# Substitutions in a minibinder against a Synechocystis STAS domain-containing protein

The target was a STAS domain-containing protein from Synechocystis.

Target sequence: MNTSSLAPVPDQLEIVNQPIYCPSEHIAPHEMFDWIHHAPFSTLIIDLGQVKTIHSNLLMVLAKAQHQARKISKTIALTSVSPEWKIVLEISKLDGLFPILPSL

Starting binder sequence: SEEERIEELIEAVLLIRADYGGDRGEIRETLKEIKKIVKKRKKREKKKKYGHSPESKRVIRFKSMLEKILDKMLSQ

Computed backbone of the complex, before any changes:
């Protein structure tokens, strides 16, 4: 029986070894949380540059992501934050919990 | 619709504020606080040095839609 499907999964390994996660419009929360837990960095960066519209779902995922990171002594910074996103983060009080970096 | 998406966004904000520092029992007061923030940000955008750029107009339109939804929620 040939089970070559057990070969390494490069995409997963590349994601967990990166300090920057770039979510798409189609959010994959389990992928983001796997990255948060396994990436060997205490400061993790989420790049919002590919997110064109503001989603309630992404906002909830970001709030949960920071909560999860803090439980394991990590913190999430945001980059590529649009003016609309800044408003939403401020009204949700997430702007005080997320360091916002200059665009990379 | 865009209005329904913005309503869902405001509801998510209320949940986050209740979980992370909001007052769970005072939804009406939380909505008033959010409205003040949105109004303050709209005033800042109108005072920007670049005036009426396409980006500034988009942000002002977004804030105006937020205010409309917040007014609707507060009237209930």
């Amino acid at each position: 029986m040939n089970t070559s499907s057990l070969a390494p999964v490069p995409d997963q390994l590349e994601i967990v070894n990166q300090p920057i996660y770039c979510p798409s419009e189609h959010i994959a929360p389990h992928e983001m949380f796997d990255w948060i837990h396994h990436a060997p960095f205490s400061t993790l960066i989420i790049d919002l540059g590919q997110v064109k519209t503001i989603h309630s779902n992404l906002l909830m995922v970001l709030a949960k992501a920071q909560h999860q990171a803090r439980k394991i002594s990590k913190t999430i910074a945001l980059t590529s934050v649009s003016p609309e996103w800044k408003i939403v983060l401020e009204i949700s009080k997430l702007d005080g919990l997320f360091p916002i970096l200059p665009s990379l | 619709s865009e209005e329904e998406r913005i309503e869902e966004l405001i509801e998510a904000v209320l949940l986050i504020r209740a979980d992370y520092g909001g007052d769970r029992g005072e939804i009406r007061e939380t909505l008033k606080e959010i409205k003040k923030i949105v109004k303050k940000r709209k005033k800042r955008e109108k005072k920007k040095k670049y005036g009426h750029s396409p980006e500034s107009k988009r942000v002002i339109r977004f804030k105006s839609m937020l205010e409309k939804i917040l007014d609707k929620m507060l009237s209930q």

All structures and outcomes described here were computed, and none was measured experimentally.

1. The first step applied Leu9Ile + Lys43Arg to the starting binder, the initial template. Leu9, in helix 1, lay against target Ile54 and Val88, while Lys43, in helix 2, had no consistent target contact. In terms of predicted binding, the pair was a large improvement and became the template. Ile9 kept both partners, Arg43 gained none, and binder Tyr20 lost a hydrogen bond to the backbone of target Ala63. The β-branched isoleucine may have fitted this hydrophobic patch better, but the contacts did not explain the gain.

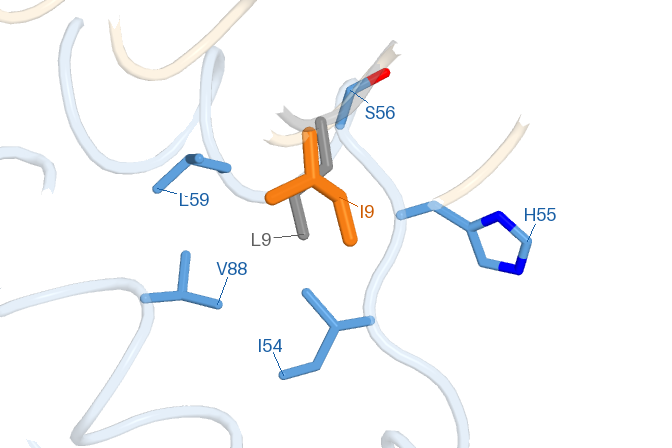
Leu9Ile near target Ile54 and Val88, with the old side chain gray, the new one orange and target residues blue. Only one of the repeated predictions is pictured each time, with dashes for its possible hydrogen bonds; the description keeps to bonds found in a majority of the models.

2. Leu15Tyr + Lys47Ala replaced residues in helices 1 and 2, neither in steady contact with the template's target. The computed verdict was essentially unchanged binding, and the template stood. Tyr15 reached target Met60, while binder Ala12 lost target Ser56, so the changes may have offset each other.

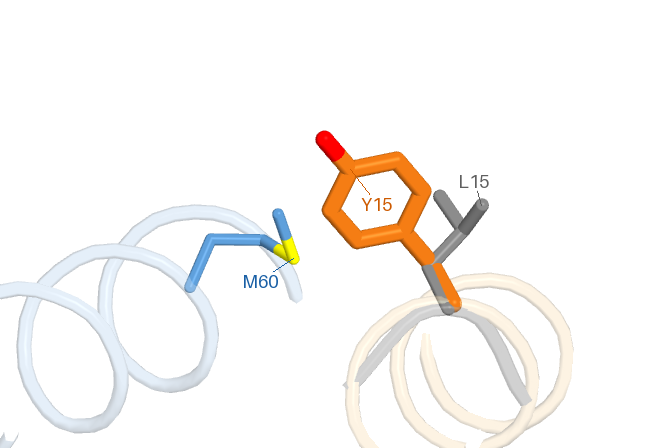
Leu15Tyr beside target Met60.

3. Ile37Val + Leu66Asp altered Ile37, which rested on target Glu90 and Ile91, and Leu66 in helix 3, which grazed target Ile87. This was likely a severe setback, as no reliable binding pose was predicted. Valine could have thinned the packing, or aspartate could have placed a charge in hydrophobic surroundings.

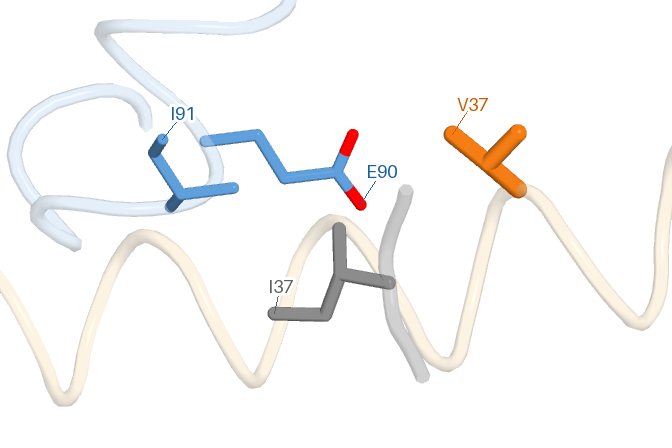
Ile37Val overlaid on the template's pose, with target Glu90 and Ile91.

4. Glu8Ser + Phe62His changed Glu8, at the fringe of target Ser56, and Phe62, which lay on target Glu84 and Val88. For predicted binding, this was a long way backward from the template. The model found no convincing pose, plausibly because the smaller, more polar histidine could not replace a phenyl ring against Val88.

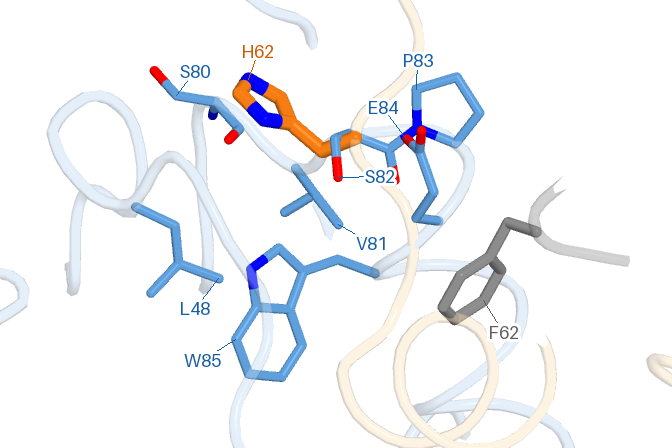
Phe62His superimposed on the template's pose, near target Pro83, Glu84 and Trp85.

5. Ala18Ile + Lys36Ser involved positions in helices 1 and 2 that lacked stable target contacts. The verdict was little change in modelled binding, and the template was retained. Neither new residue engaged the target, which probably accounted for the tolerance.

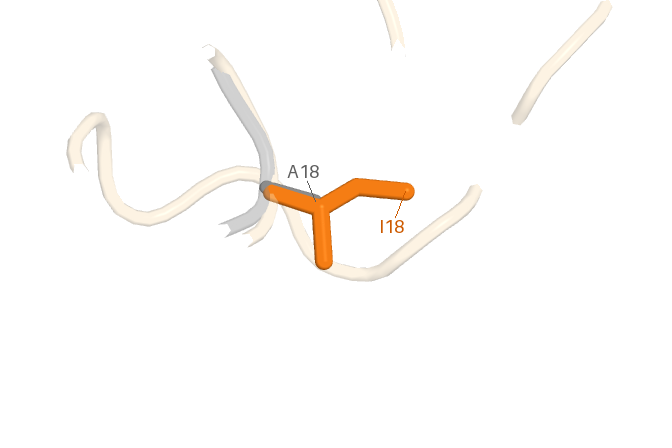
Ala18Ile, with no target residue near enough to be drawn.

6. Ile9Met + Ile34Phe replaced Ile9, on target Ile54 and Val88, and Ile34, on target Ile91. The prediction was a major setback. Met9 kept Val88 but lost Ile54, while Phe34 still met Ile91. Flexible methionine may have filled the patch less well, although the added bulk at position 34 could also have contributed.

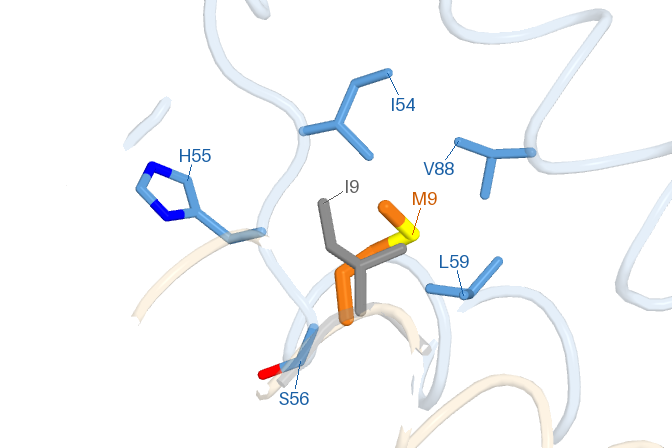
Ile9Met with target Ile54, Leu59 and Val88.

7. Val13Ala + Lys63Ala shortened Val13, which contacted target Ile91 and Ser92, and Lys63, which lay along target Ile87. In terms of expected binding, the pair improved on the template and replaced it. Ala13 retained both partners, whereas binder Ala63 only brushed Ile87. A smaller residue at 13 may have let helix 1 settle more comfortably, and removing a charge near Ile87 may also have helped.

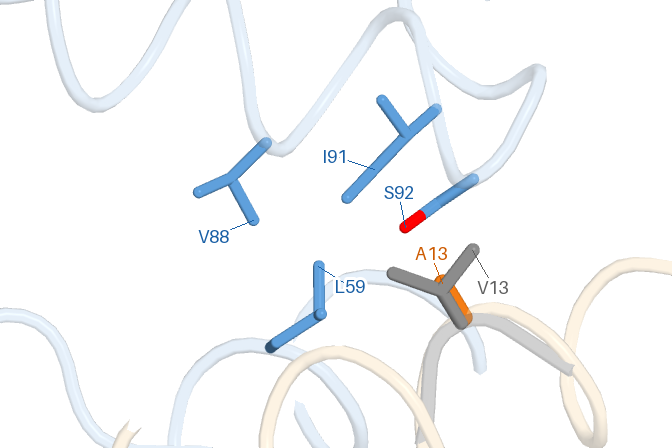
Val13Ala with target Leu59, Val88, Ile91 and Ser92.

8. Ala12Lys + Phe62Trp enlarged Ala12, against target Ser56 and Met60, and Phe62, against target Glu84 and Val88. The computed verdict was reduced binding. Both positions kept their partners, and Trp62 added target Ile54 and a hydrogen bond to the Glu84 backbone. Binder Ile9 gained target Ser56, but binder Arg5 and Arg41 lost target His55 and Lys86, respectively, suggesting that the extra bulk shifted the binder.

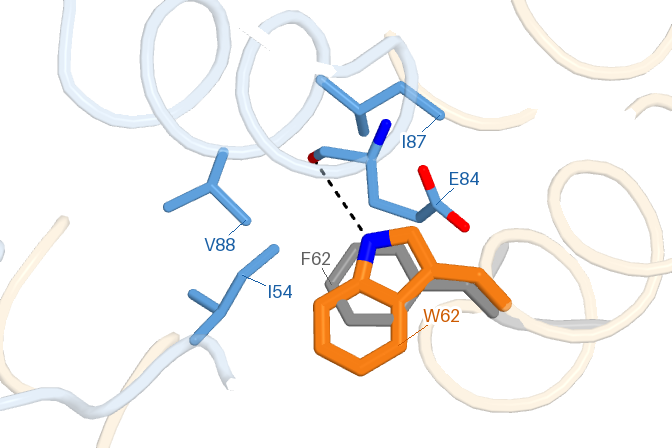
Phe62Trp with target Ile54, Glu84, Ile87 and Val88.

9. Arg5Gln + Ala63Lys restored lysine where binder Ala63 skimmed target Ile87, and replaced Arg5, which lay on target Thr53 and His55 and hydrogen-bonded to the Ile54 backbone. This was predicted to be a setback. Lys63 regained its packing on Ile87, but Gln5 kept only a marginal contact with Thr53. Losing the arginine's reach and hydrogen bond was a plausible cause, though the returning lysine may have shared the cost.

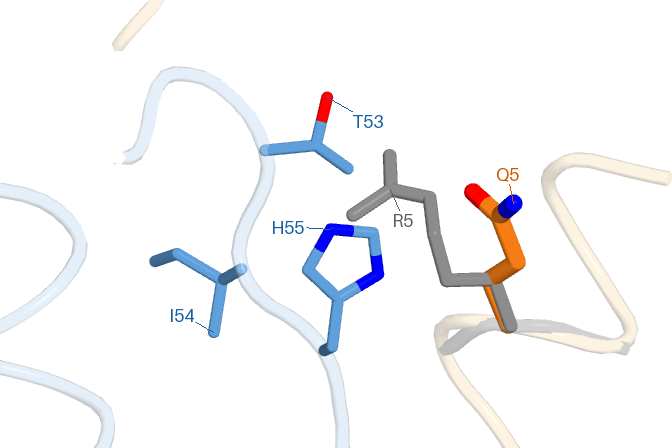
Arg5Gln beside target Thr53, Ile54 and His55.

10. Tyr20Gln + Arg41Phe replaced Tyr20, on target Ala63 and His67, and Arg41, which lay over target Lys86 and Ile87 and formed a salt bridge with Glu90. Predicted binding showed neither a clear gain nor a clear loss, leaving the template in place. Gln20 hydrogen-bonded to the backbone of target Lys93, and Phe41 covered all three of the arginine's partners. These contacts may have compensated for the lost ring and salt bridge.

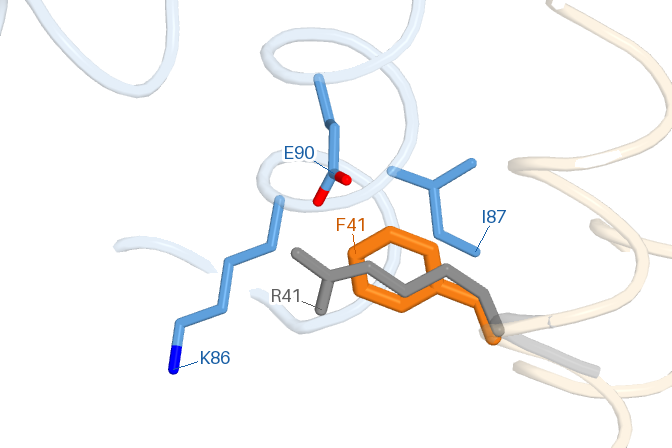
Arg41Phe with target Lys86, Ile87 and Glu90.

11. Ile16Trp + Phe62Lys changed Ile16, nested among target Leu59, Met60, Ala63, Ser92 and Leu94, and Phe62, on target Glu84 and Val88. The verdict was sharply reduced predicted binding, with no dependable pose. Tryptophan may have overfilled the pocket, and lysine may have suited Val88 poorly despite the nearby glutamate.

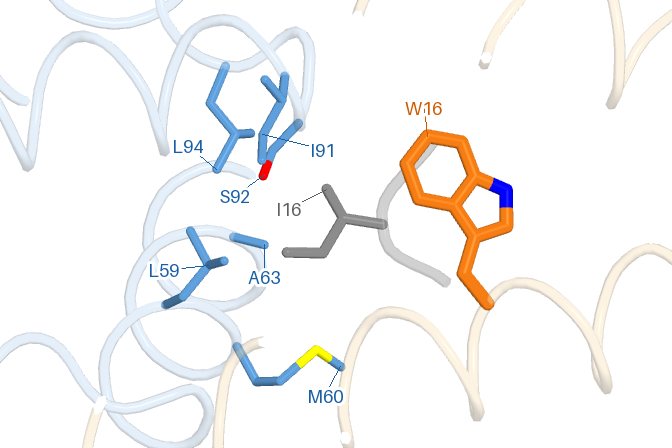
Ile16Trp placed on the template's pose, among target Leu59, Met60, Ala63, Ser92 and Leu94.

12. Val38Phe + Ala63Asn altered two peripheral binder residues, both lightly touching target Ile87, with Val38 also near Ile91. The pair was likely a setback for modelled binding. Phe38 packed against both isoleucines, Asn63 stayed marginal, and binder Asp23 gained a salt bridge with target Lys93. The added contacts did not explain the decline, though crowding or a polar group beside Ile87 might have.

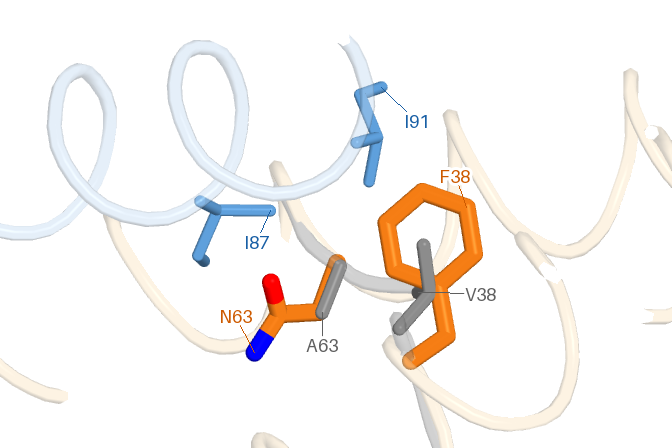
Val38Phe + Ala63Asn near target Ile87 and Ile91.

13. Arg58Tyr + Val59Ala, both in helix 3, replaced an arginine salt-bridged to target Glu84 and a valine resting on target Pro83. In terms of computed binding, the variant was about level with the template and was not adopted. Tyr58 scarcely reached Glu84, Ala59 contacted both Pro83 and Glu84, and binder Arg41 lost target Lys86. The salt bridge thus appeared dispensable, perhaps because water competed for its charges.

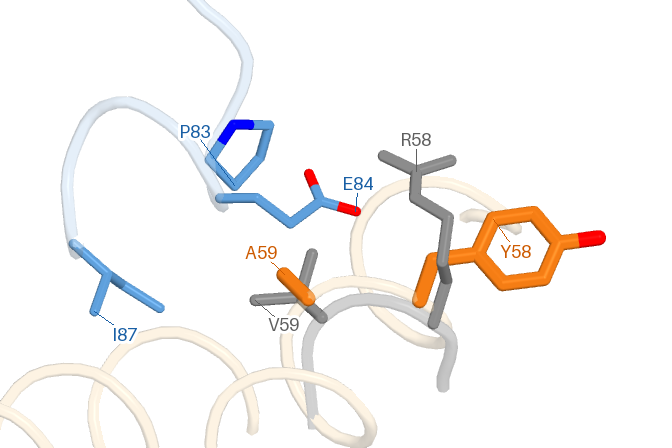
Arg58Tyr + Val59Ala with target Pro83, Glu84 and Ile87.

14. Arg58Lys + Phe62Ile changed two residues contacting target Glu84, with Phe62 also covering Val88. The modelled verdict was greatly reduced binding, and no credible pose emerged. Because lysine preserved a charge that had already seemed dispensable, Phe62Ile was the likelier cause, suggesting that hydrophobicity alone could not replace the flat ring.

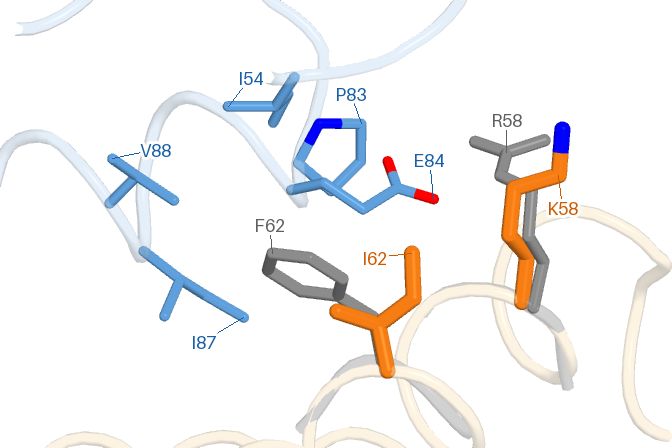
Arg58Lys + Phe62Ile overlaid on the template's pose, with target Ile54, Glu84, Ile87 and Val88.

15. Tyr20Trp + Arg58Asn replaced Tyr20, on target Ala63 and His67, and Arg58, paired with target Glu84. The prediction was roughly a wash, so the template remained. Trp20 spread over target Gln66, His67, Arg70 and Leu97, while Asn58 made only slight contact with Glu84. Both positions seemed to lie at an accommodating rim of the interface.

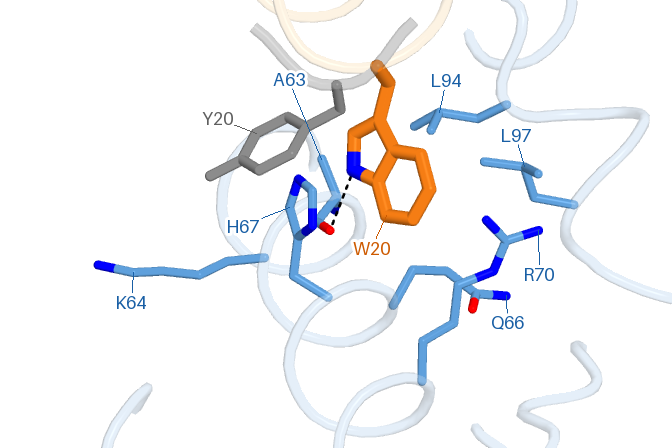
Tyr20Trp with target Gln66, His67, Arg70 and Leu97.

16. Ile9Phe + Ala13Leu enlarged residues one helical turn apart, the first on target Ile54 and Val88 and the second on target Ile91 and Ser92. For expected binding, this was a large move backward. Both kept their partners and reached target Leu59, and Phe9 also met His55 and Ser56. Binder Arg5 and Arg41 again lost target His55 and Lys86, consistent with bulky side chains wedging the binder out of position.

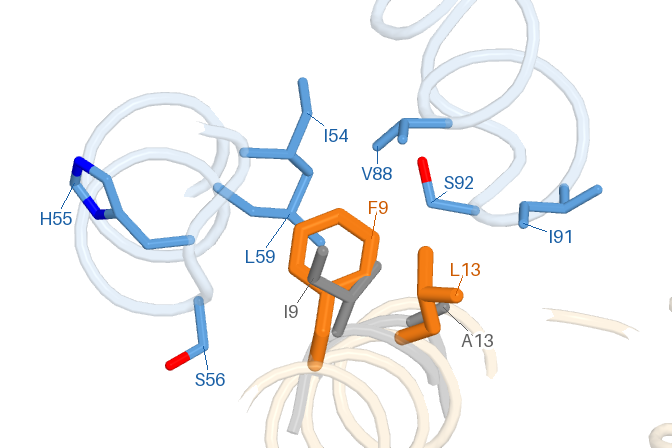
Ile9Phe + Ala13Leu with target Ile54, Leu59, Val88, Ile91 and Ser92.

17. Ala13Tyr + Arg58Asn changed Ala13, against target Ile91 and Ser92, and Arg58, salt-bridged to target Glu84. The verdict was far weaker predicted binding, without a trustworthy pose. Since Arg58Asn had been tolerated in step 15, the probable cause was a tyrosine too large for the space at position 13.

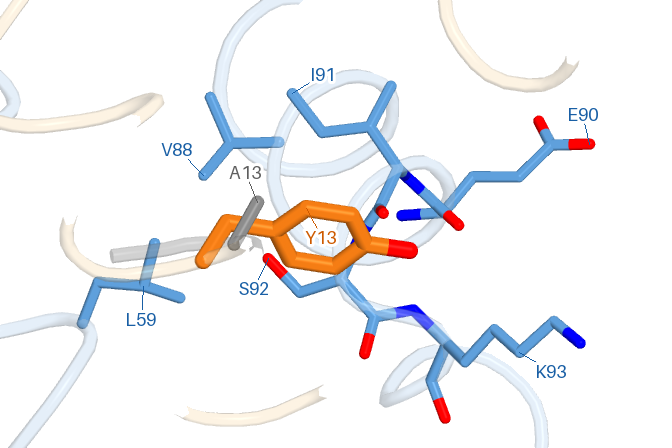
Ala13Tyr superimposed on the template's pose, near target Leu59, Val88, Ile91 and Ser92.

18. Ile16Leu + Arg41Lys conservatively replaced Ile16, in the target pocket around Leu59 and Met60, and Arg41, over target Lys86, Ile87 and Glu90. This was likely a wash for computed binding, and the template was kept. Leu16 lost target Ala63 and Leu94 but held Leu59, Met60 and Ser92, while Lys41 retained Ile87 and the Glu90 salt bridge. Similar size and chemistry apparently sufficed.

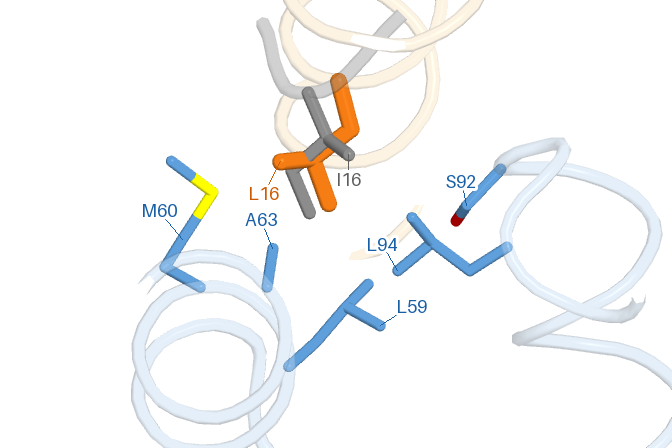
Ile16Leu among target Leu59, Met60, Ala63, Ser92 and Leu94.

The best design was the template from step 7, carrying Leu9Ile + Val13Ala + Lys43Arg + Lys63Ala. Its interface was modelled with confidence, and it was predicted to bind far better than the starting binder.

Final binder sequence: SEEERIEEIIEAALLIRADYGGDRGEIRETLKEIKKIVKKRKRREKKKKYGHSPESKRVIRFASMLEKILDKMLSQ

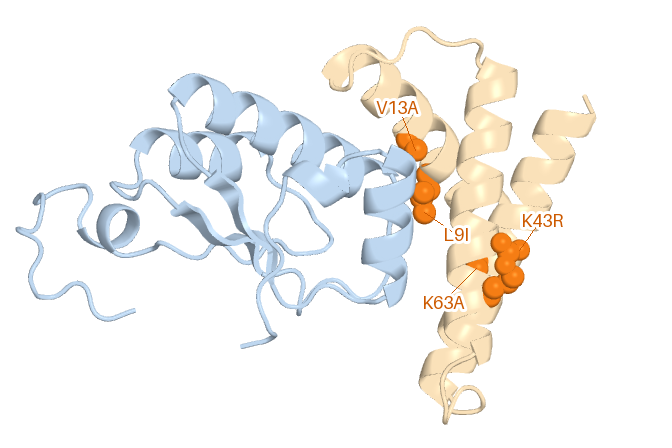
The final complex, with the target pale blue, the binder pale orange and side chains differing from the start as orange spheres.

Because substitutions came in pairs, the preferences of individual positions remained inferences. The predictions favored a close fit to the hydrophobic surface formed by target Ile54, Leu59, Met60, Ile87, Val88 and Ile91. On binder helix 1, this meant isoleucine at 9, alanine at 12 and 13, and isoleucine or leucine at 16, with Arg5 reaching the backbone of target Ile54. On the other helices, they favored isoleucines at 34 and 37 against target Ile91, phenylalanine at 62 against target Val88, and alanine at 63.

Binder positions 20, 41 and 58 accepted varied side chains, and the salt bridges to target Glu84 and Glu90 appeared optional. The predictions argued against added bulk at binder positions 9, 12, 13 and 16, against each replacement tried for Phe62, and more tentatively against polar groups beside target Ile87. Overall, they favored side chains sized to the available space over larger ones that merely touched more of the target.